# Recognition of Spherulin-4 by a minibinder

The target is Spherulin-4 from Agaricomycetes, and the chain shown may be a single domain of the protein. Its partner is a minibinder of 89 residues.

Target sequence: MLFTRAVLASGIIFPLYIYPGTSCSGWTPLINAITSHPNLPFWVIINPASGPGTANSQPDANYQTCIQQLRPTANPNVKVLGYVPTGFGSRAQSAVQADITTYSQWGASFRPNGIFFDETAATSGNQALYSGYSSYAKSKISGATVTLNPGVAAPAAYYGFSDQIVTREDNYNNFSPSQYTLSTSTPASKQAVILHTTGSTLPACMVNATVRVDKIGAVYFTNDVLPNPYDIFPSYWAGLVDAVQAAAS

Starting binder sequence: MDKDFLEGIYQLLDYLKRRGYIKGAEVEELGEKLLRITIFPAPAELRKISFKESVKLIADKTRAFAERFNVKVKVEIKGGNTVIVENLN

Modelled complex:
Amino acid sequence: MLFTRAVLASGIIFPLYIYPGTSCSGWTPLINAITSHPNLPFWVIINPASGPGTANSQPDANYQTCIQQLRPTANPNVKVLGYVPTGFGSRAQSAVQADITTYSQWGASFRPNGIFFDETAATSGNQALYSGYSSYAKSKISGATVTLNPGVAAPAAYYGFSDQIVTREDNYNNFSPSQYTLSTSTPASKQAVILHTTGSTLPACMVNATVRVDKIGAVYFTNDVLPNPYDIFPSYWAGLVDAVQAAAS
Amino acid sequence: MDKDFLEGIYQLLDYLKRRGYIKGAEVEELGEKLLRITIFPAPAELRKISFKESVKLIADKTRAFAERFNVKVKVEIKGGNTVIVENLN
Repeated sequence: MLFTRAVLASGIIFPLYIYPGTSCSGWTPLINAITSHPNLPFWVIINPASGPGTANSQPDANYQTCIQQLRPTANPNVKVLGYVPTGFGSRAQSAVQADITTYSQWGASFRPNGIFFDETAATSGNQALYSGYSSYAKSKISGATVTLNPGVAAPAAYYGFSDQIVTREDNYNNFSPSQYTLSTSTPASKQAVILHTTGSTLPACMVNATVRVDKIGAVYFTNDVLPNPYDIFPSYWAGLVDAVQAAAS
Repeated sequence: MDKDFLEGIYQLLDYLKRRGYIKGAEVEELGEKLLRITIFPAPAELRKISFKESVKLIADKTRAFAERFNVKVKVEIKGGNTVIVENLN
């Protein structure tokens, strides 16, 4: 008798703001974690050029090669998300749409599964704008995952047109779980929490609080610090992945 | 002033604080005509860009929000740390 294993309800959101290199060596710790955790979902944000690069272009050969290694057959639960900045609503709609269109034109083997909309304005006056961006992404990329990053709590309406919302992106020392709201209209399964400046010890209690207790859909904690807190792997990276999987199990 | 314009400014300032570009800001809404944003520098070692660049960024983004929400404004930097927004409507 064959049995299937369900994907875990929580996983890792990873700002992969690291250049892959000619042998994908810049991404090896992530590729290894993905491959060795077949039931753990990953949302991996790629950012070649504060976006996809020049309109209608393809990414460089290293990106083309190394994106494919992020989606191994061993783990079918990886979403690669193309970074698109939105300037808290101030960036021209045509520029945002051009970035989405450019990602959609990438060759099939390395095209993103969706879009990460950074600098999201999570206010009532911008609801229609971001609903439009979500619809545009889904129209250009079949089955697109739409992740919004306001970095703060968002109105419930934003959950209706997005797949994931980063409800906290902050310094670890400023964070507590009381800063996100868990309800049927703002479900934990659609929320993500990204914390930097944790110090060198894996914050295991916070992993348990956010993932095991609160069921937050995706987390990323790093001891990397400002000004560029996502340019290296956490010193405790392998331990973090194991702890998130254990808390999600 | 327009609620969405003001909310854009507040969200930008919160973002810059969370990213360590500024220590904080005080926003004074002086009737319908004037907004005064006083910006406090973060420690230099935490900043990705200079404090002067952060203040300029706030001014530039304020102009962009005004355009987005159709608010006619004059935006000036005073004293190196203060962004003055005058509503021209």

The target site is built mostly from loops, comprising Gly87 to Ser90, Glu119 to Asn126, Pro150 to Val152 and Leu226 to Pro229. Strands contribute Arg168, Glu169, Asp170 and His196, and a helix contributes Leu129.

All structures and binding outcomes here are computational estimates, and none has been measured. Each design makes one change to the best design so far and is compared with it.

## 1. Phe65Ala

Phe65Ala, in the binder's second helix, is expected to reduce affinity. Neither the starting design nor this variant can be placed reliably on the target, so no particular contact accounts for the loss. Alanine removes an aromatic ring that could serve either the fold or an interface. Phe65 stays.

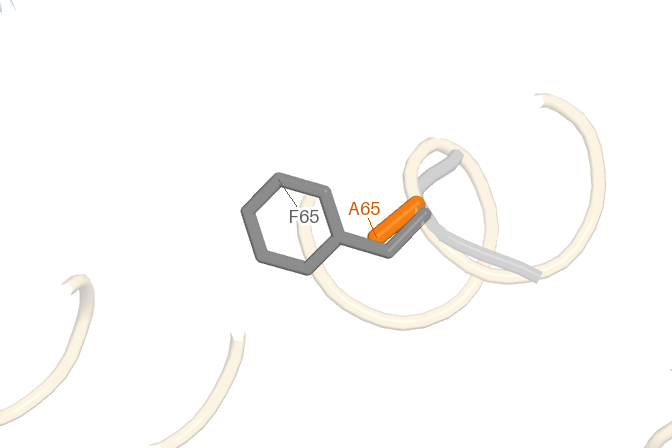
Phe65Ala, with the old binder laid onto the new pose, the old side chain gray and the new one orange; target residues, blue in the close-ups, are too distant to be drawn here. The close-ups each come from a single predicted structure, whose polar contacts are dashed; a bond that most other predictions lack is treated as absent in the text.

## 2. Ala64Asn

One position earlier in the same helix, Ala64Asn also lowers the expected affinity. The binding geometry is uncertain before and after the change. Asparagine is a poorer helix former than alanine, so a less stable helix is one possible cause, and the alanine is kept.

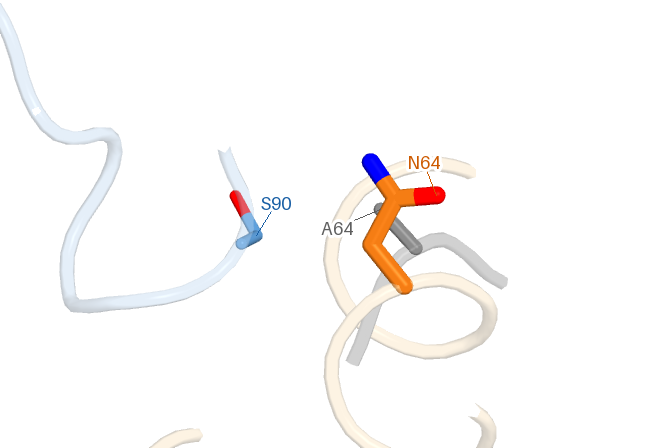
Ala64Asn, shown with target Ser90.

## 3. Arg18Tyr

In the first helix, Arg18Tyr is expected to reduce affinity. It trades a flexible, positively charged side chain for a neutral aromatic one. Without a dependable model of either complex, the cost cannot be traced to a target residue. The starting sequence remains the best design so far.

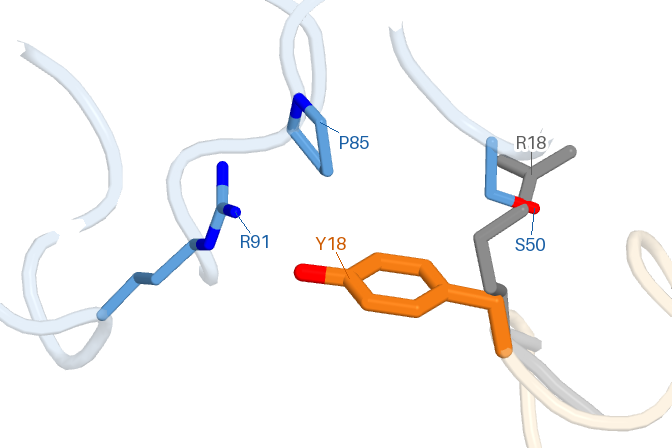
Arg18Tyr, with the old binder laid onto the new pose and target Ser50, Pro85 and Arg91 drawn.

## 4. Ile39Gly

Ile39Gly, in the binder's second strand, is predicted to reduce affinity and is set aside. The binder's placement is again unresolved. Branched residues such as isoleucine suit strands, whereas glycine adds flexibility and has no side chain to bury, so the penalty may arise within the binder's own fold.

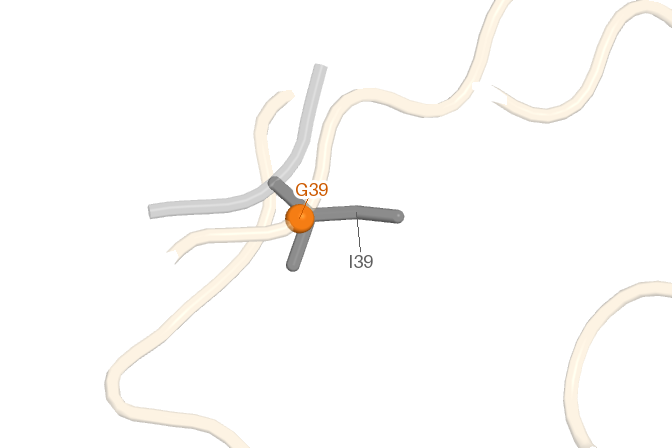
Ile39Gly, with no target residue near enough to be drawn.

## 5. Arg18Met

With Arg18Met, expected affinity falls below that of the starting design. Methionine keeps much of arginine's reach but lacks its charge and its side-chain hydrogen-bond donors. There are no trustworthy contacts to compare, although the tyrosine and methionine results together suggest that bulk alone is insufficient here. Arg18 is retained.

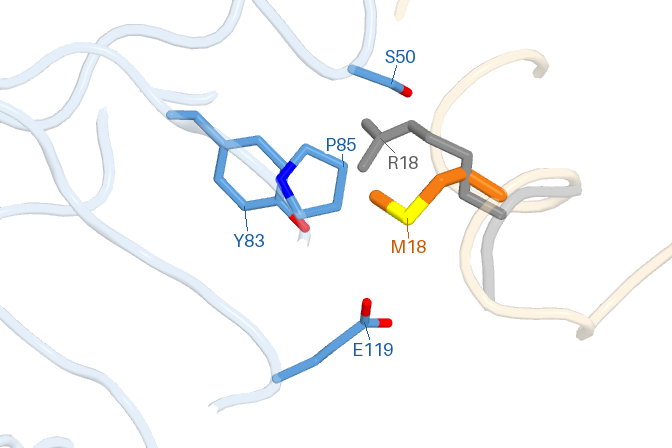
Arg18Met, with the old binder laid onto the new pose and target Ser50, Tyr83, Pro85 and Glu119 drawn.

## 6. Arg19Met

Arg19Met, the same substitution one residue along the first helix, is expected to enhance affinity greatly. The binder, previously without a definite placement, now takes up a well-defined position in which Met19 rests against target Glu169.

An arginine might seem the natural partner for a glutamate, so this contact alone hardly explains the gain. Methionine may fit better beside the binder's own core, or it may relieve a crowding of positive charge around binder Arg18 and target Arg168. The change is carried forward.

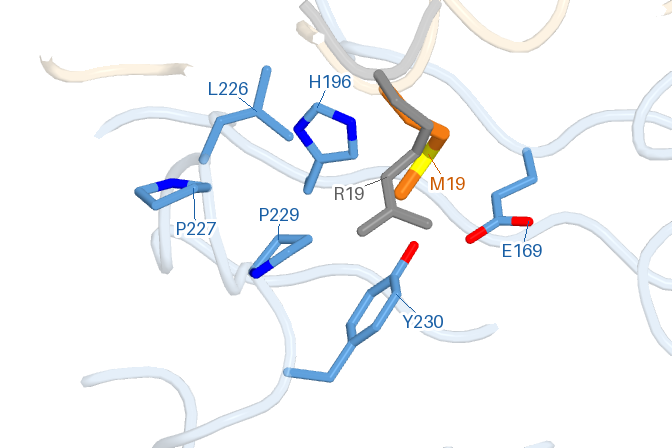
Arg19Met, shown with target Glu169, His196, Leu226, Pro227, Pro229 and Tyr230.

## 7. Arg18Lys

Arg18Lys is expected to reduce affinity sharply. In the best design so far, Arg18 lies against target Gly151 and Asp170 and forms a hydrogen bond to the backbone of Glu169, despite the like charge of target Arg168 nearby. With lysine, the complex is no longer reliably defined.

Lysine preserves the charge, so the important feature is probably arginine's flat guanidinium group with its several donors. Tyrosine and methionine lack that group too. Arg18 stays.

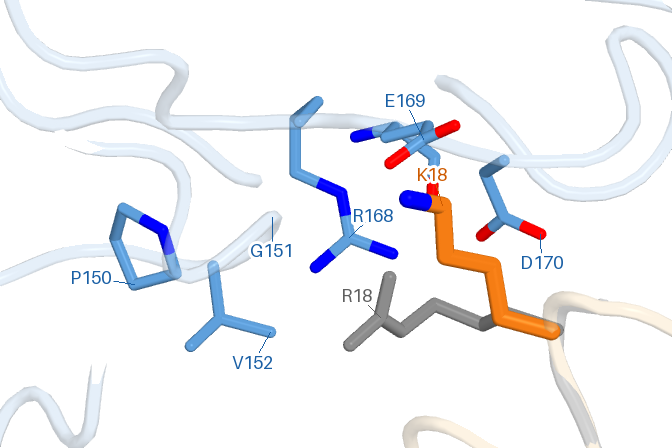
Arg18Lys, with the variant laid onto the earlier design's pose beside target Pro150 to Val152 and Arg168 to Asp170.

## 8. Glu7His

Near the start of the first helix, Glu7His brings a large drop in predicted affinity. Glu7 sits against target Thr123, whereas the histidine variant has no dependable placement. A stiffer ring may fit this loop poorly, and glutamate's negative charge may also help stabilize the beginning of the helix. The glutamate is kept.

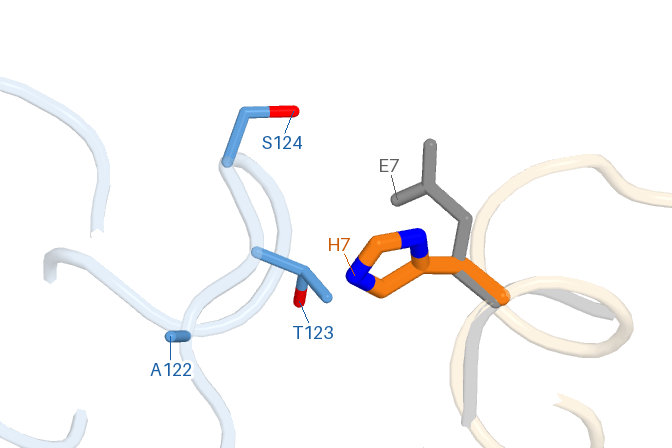
Glu7His, with the variant laid onto the earlier design's pose beside target Ala122, Thr123 and Ser124.

## 9. Asp4Leu

Asp4Leu, a turn earlier in that helix, is expected to reduce affinity. Asp4 both touches target Gly125 and forms a hydrogen bond to its backbone. Leucine keeps the contact but cannot supply the bond, and binder Arg18 also loses its contact with target Gly151. The exposed loop backbone appears to prefer a polar partner, and Asp4 remains.

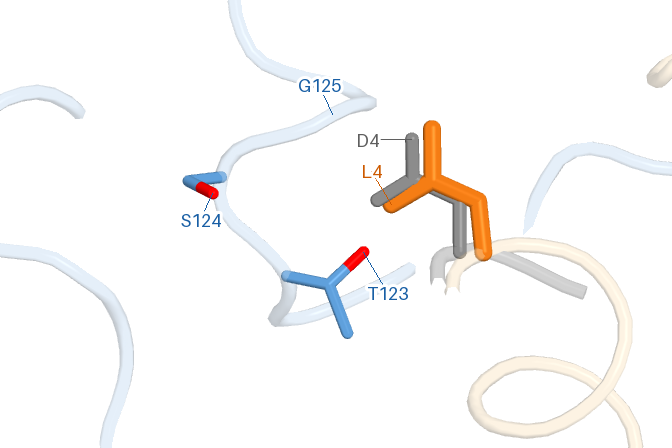
Asp4Leu, shown with target Thr123, Ser124 and Gly125.

## 10. Lys48Glu

Lys48Glu reverses a charge in a binder loop and is expected to reduce affinity substantially. Both side chains lie against target Pro227, so the local contact does not explain the difference. Elsewhere, binder Arg68 loses a hydrogen bond to the backbone of target Gly89, which suggests that the reversal alters how the binder sits as a whole. Lys48 is retained.

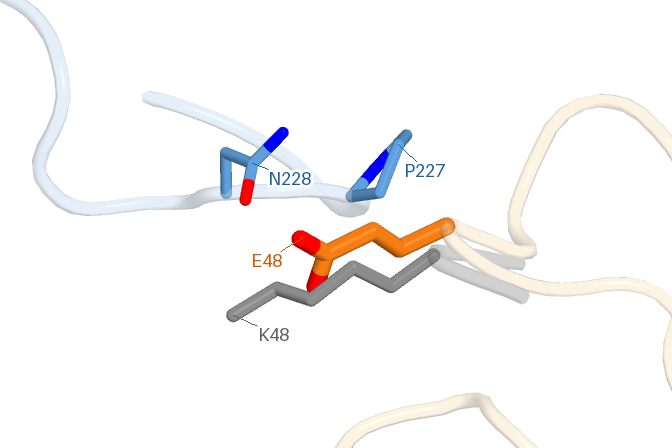
Lys48Glu, shown with target Pro227 and Asn228.

## 11. Phe65Gln

For Phe65Gln, the prediction is a large reduction in affinity. In the best design so far, the Phe65 ring meets target Phe88 and Ser90, but with glutamine the binder's position becomes uncertain. A flexible polar amide is probably a poor substitute for a broad nonpolar surface next to the target's aromatic ring. The change is not adopted.

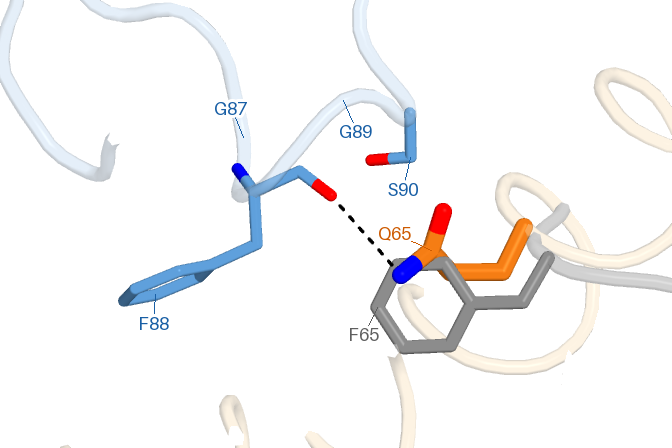
Phe65Gln, shown with target Gly87, Phe88, Gly89 and Ser90.

## 12. Lys61Met

Lys61Met, in the second helix, is expected to enhance affinity. Lysine forms a hydrogen bond to target Ser90, and methionine gives this up to settle against target Gly87.

Glycine leaves its backbone open to close approach, and methionine can cover such a surface without the cost of stripping water from a charge. That advantage may outweigh the lost bond. Met61 joins Met19 in the best design so far.

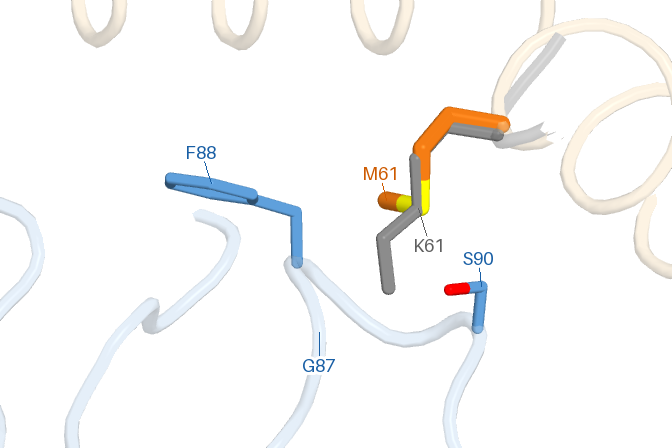
Lys61Met, shown with target Gly87, Phe88 and Ser90.

## 13. Gly8Ser

In the first helix, Gly8Ser enhances the expected affinity. Neither residue makes a persistent contact with the target, so the benefit is probably indirect, perhaps because serine restricts a backbone that glycine leaves flexible.

Binder Met19 also loses its contact with target Glu169, which suggests that this contact is not essential to the benefit of Arg19Met. Ser8 is carried forward with both methionines.

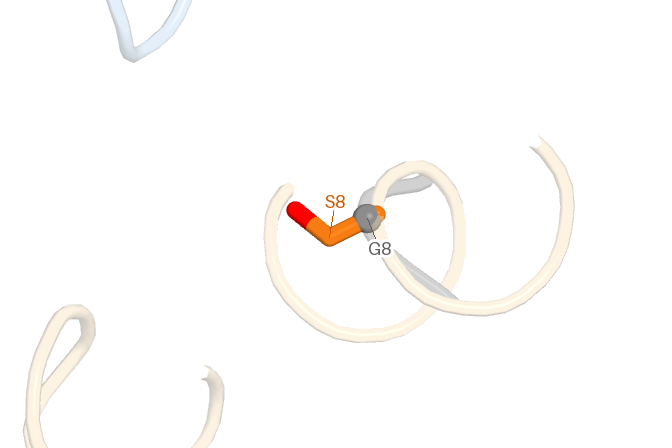
Gly8Ser, with no target residue close enough to appear.

## 14. Tyr15Arg

Tyr15Arg, also in the first helix, is expected to reduce affinity greatly. Arginine maintains tyrosine's contact with target Phe88 and adds salt bridges to target Asp118 and Glu169, while binder Lys48 gains a hydrogen bond to target Asn228. However, binder Gln11 loses both its contact with Phe88 and its hydrogen bond to the backbone of target Thr120.

The new ion pairs apparently fail to repay the desolvation of their charges and the disturbance around Gln11. Tyr15 stays.

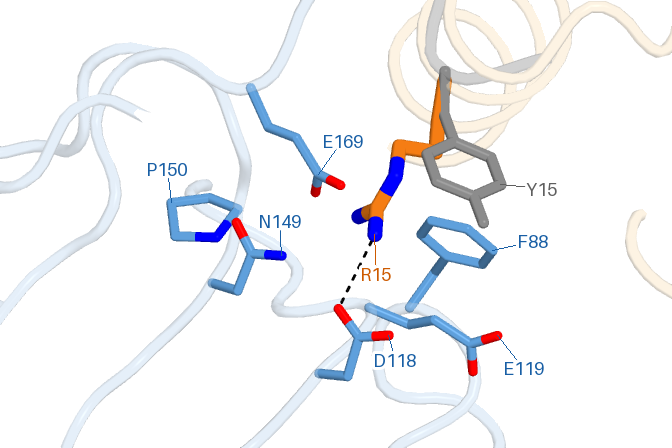
Tyr15Arg, shown with target Phe88, Asp118, Glu119, Asn149, Pro150 and Glu169.

## 15. Phe65Gly

Phe65Gly causes a steep fall in predicted affinity. The ring that meets target Phe88 and Ser90 is gone, and the binder can no longer be placed with confidence. Glycine may also loosen the helix, but helix-friendly alanine and glutamine fare poorly too, so the missing ring is the likelier common cause. Phe65 is kept.

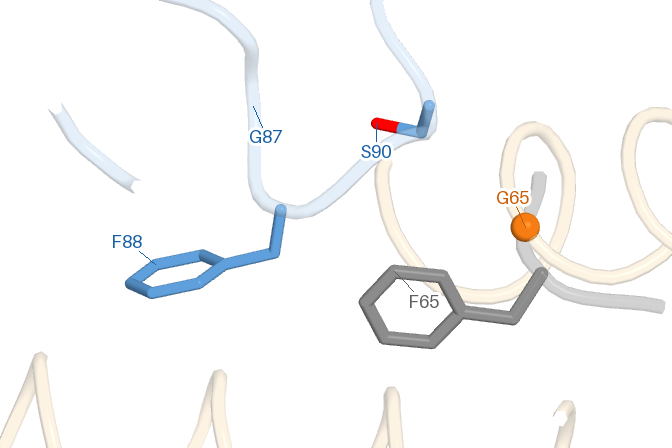
Phe65Gly, shown with target Gly87, Phe88 and Ser90.

## 16. Leu12His

Leu12His, in the first helix, is expected to leave affinity essentially unchanged. Leucine and histidine both lie against target Phe88, and the imidazole ring seems to offer a comparable surface despite its greater polarity. With no clear gain, Leu12 remains.

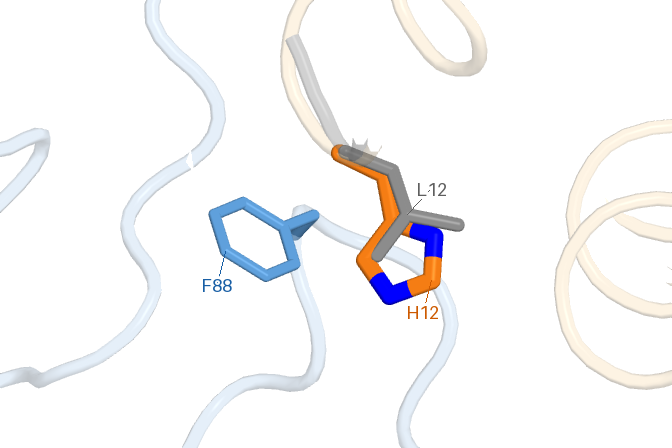
Leu12His, shown with target Phe88.

## 17. Glu45Met

With Glu45Met, in a binder loop, expected affinity stays about the same. Either side chain only grazes target Leu226 and Pro227, so the position is probably too peripheral for methionine to bury useful nonpolar surface. The change is not carried forward.

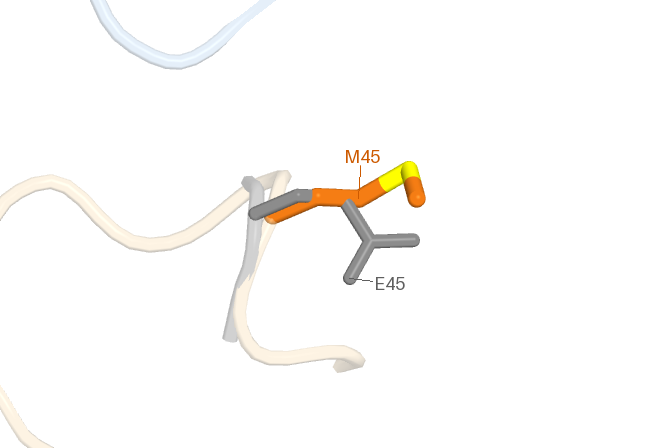
Glu45Met, with no target residue near enough to be shown.

## What the target wants from a binder

The best design overall is Gly8Ser/Arg19Met/Lys61Met. Its interface is confidently modelled, and its expected affinity is far above that of the starting design.

Final binder sequence: MDKDFLESIYQLLDYLKRMGYIKGAEVEELGEKLLRITIFPAPAELRKISFKESVKLIADMTRAFAERFNVKVKVEIKGGNTVIVENLN

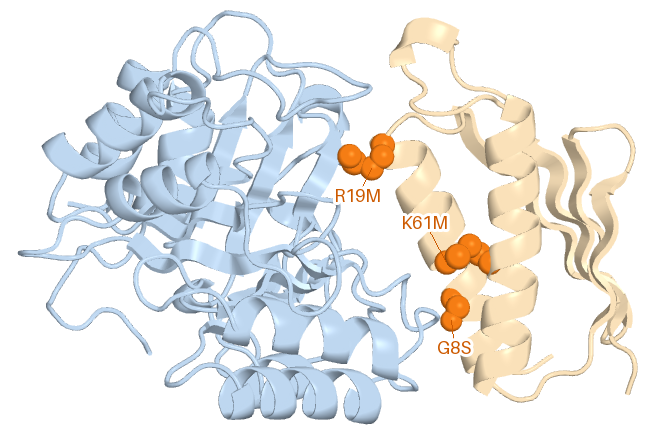
The whole final complex, with the target pale blue, the binder pale orange and the side chains of Gly8Ser/Arg19Met/Lys61Met as orange spheres.

The predictions favor an uncharged, largely nonpolar surround for target Phe88, provided by binder Gln11, Leu12, Tyr15 and Phe65, with Met61 covering neighboring Gly87. Aromatic rings are preferred over the alternatives tried at positions 15 and 65, while position 12 accepts leucine or histidine.

Around this center, the models favor polar side chains that bond to the target's backbone: binder Asp4 to Gly125, Gln11 to Thr120 and Ala122, and Arg18 to Glu169. Binder Glu7 is favored against target Thr123, as is Lys48 against Pro227. Binder Leu46 touches target Leu226 and binder Arg68 bonds to target Asn126, although neither is varied here. Methionine at position 19 and serine at position 8 are preferred even without steady target contacts in the final model.

The predictions argue against removing the Phe65 ring, replacing Arg18 even with lysine, reversing the charge of Lys48, or adding salt bridges at position 15 at the expense of Gln11's contacts. With less structural support, they also disfavor Ile39Gly and Ala64Asn, changes that may weaken the binder's own strand and helix.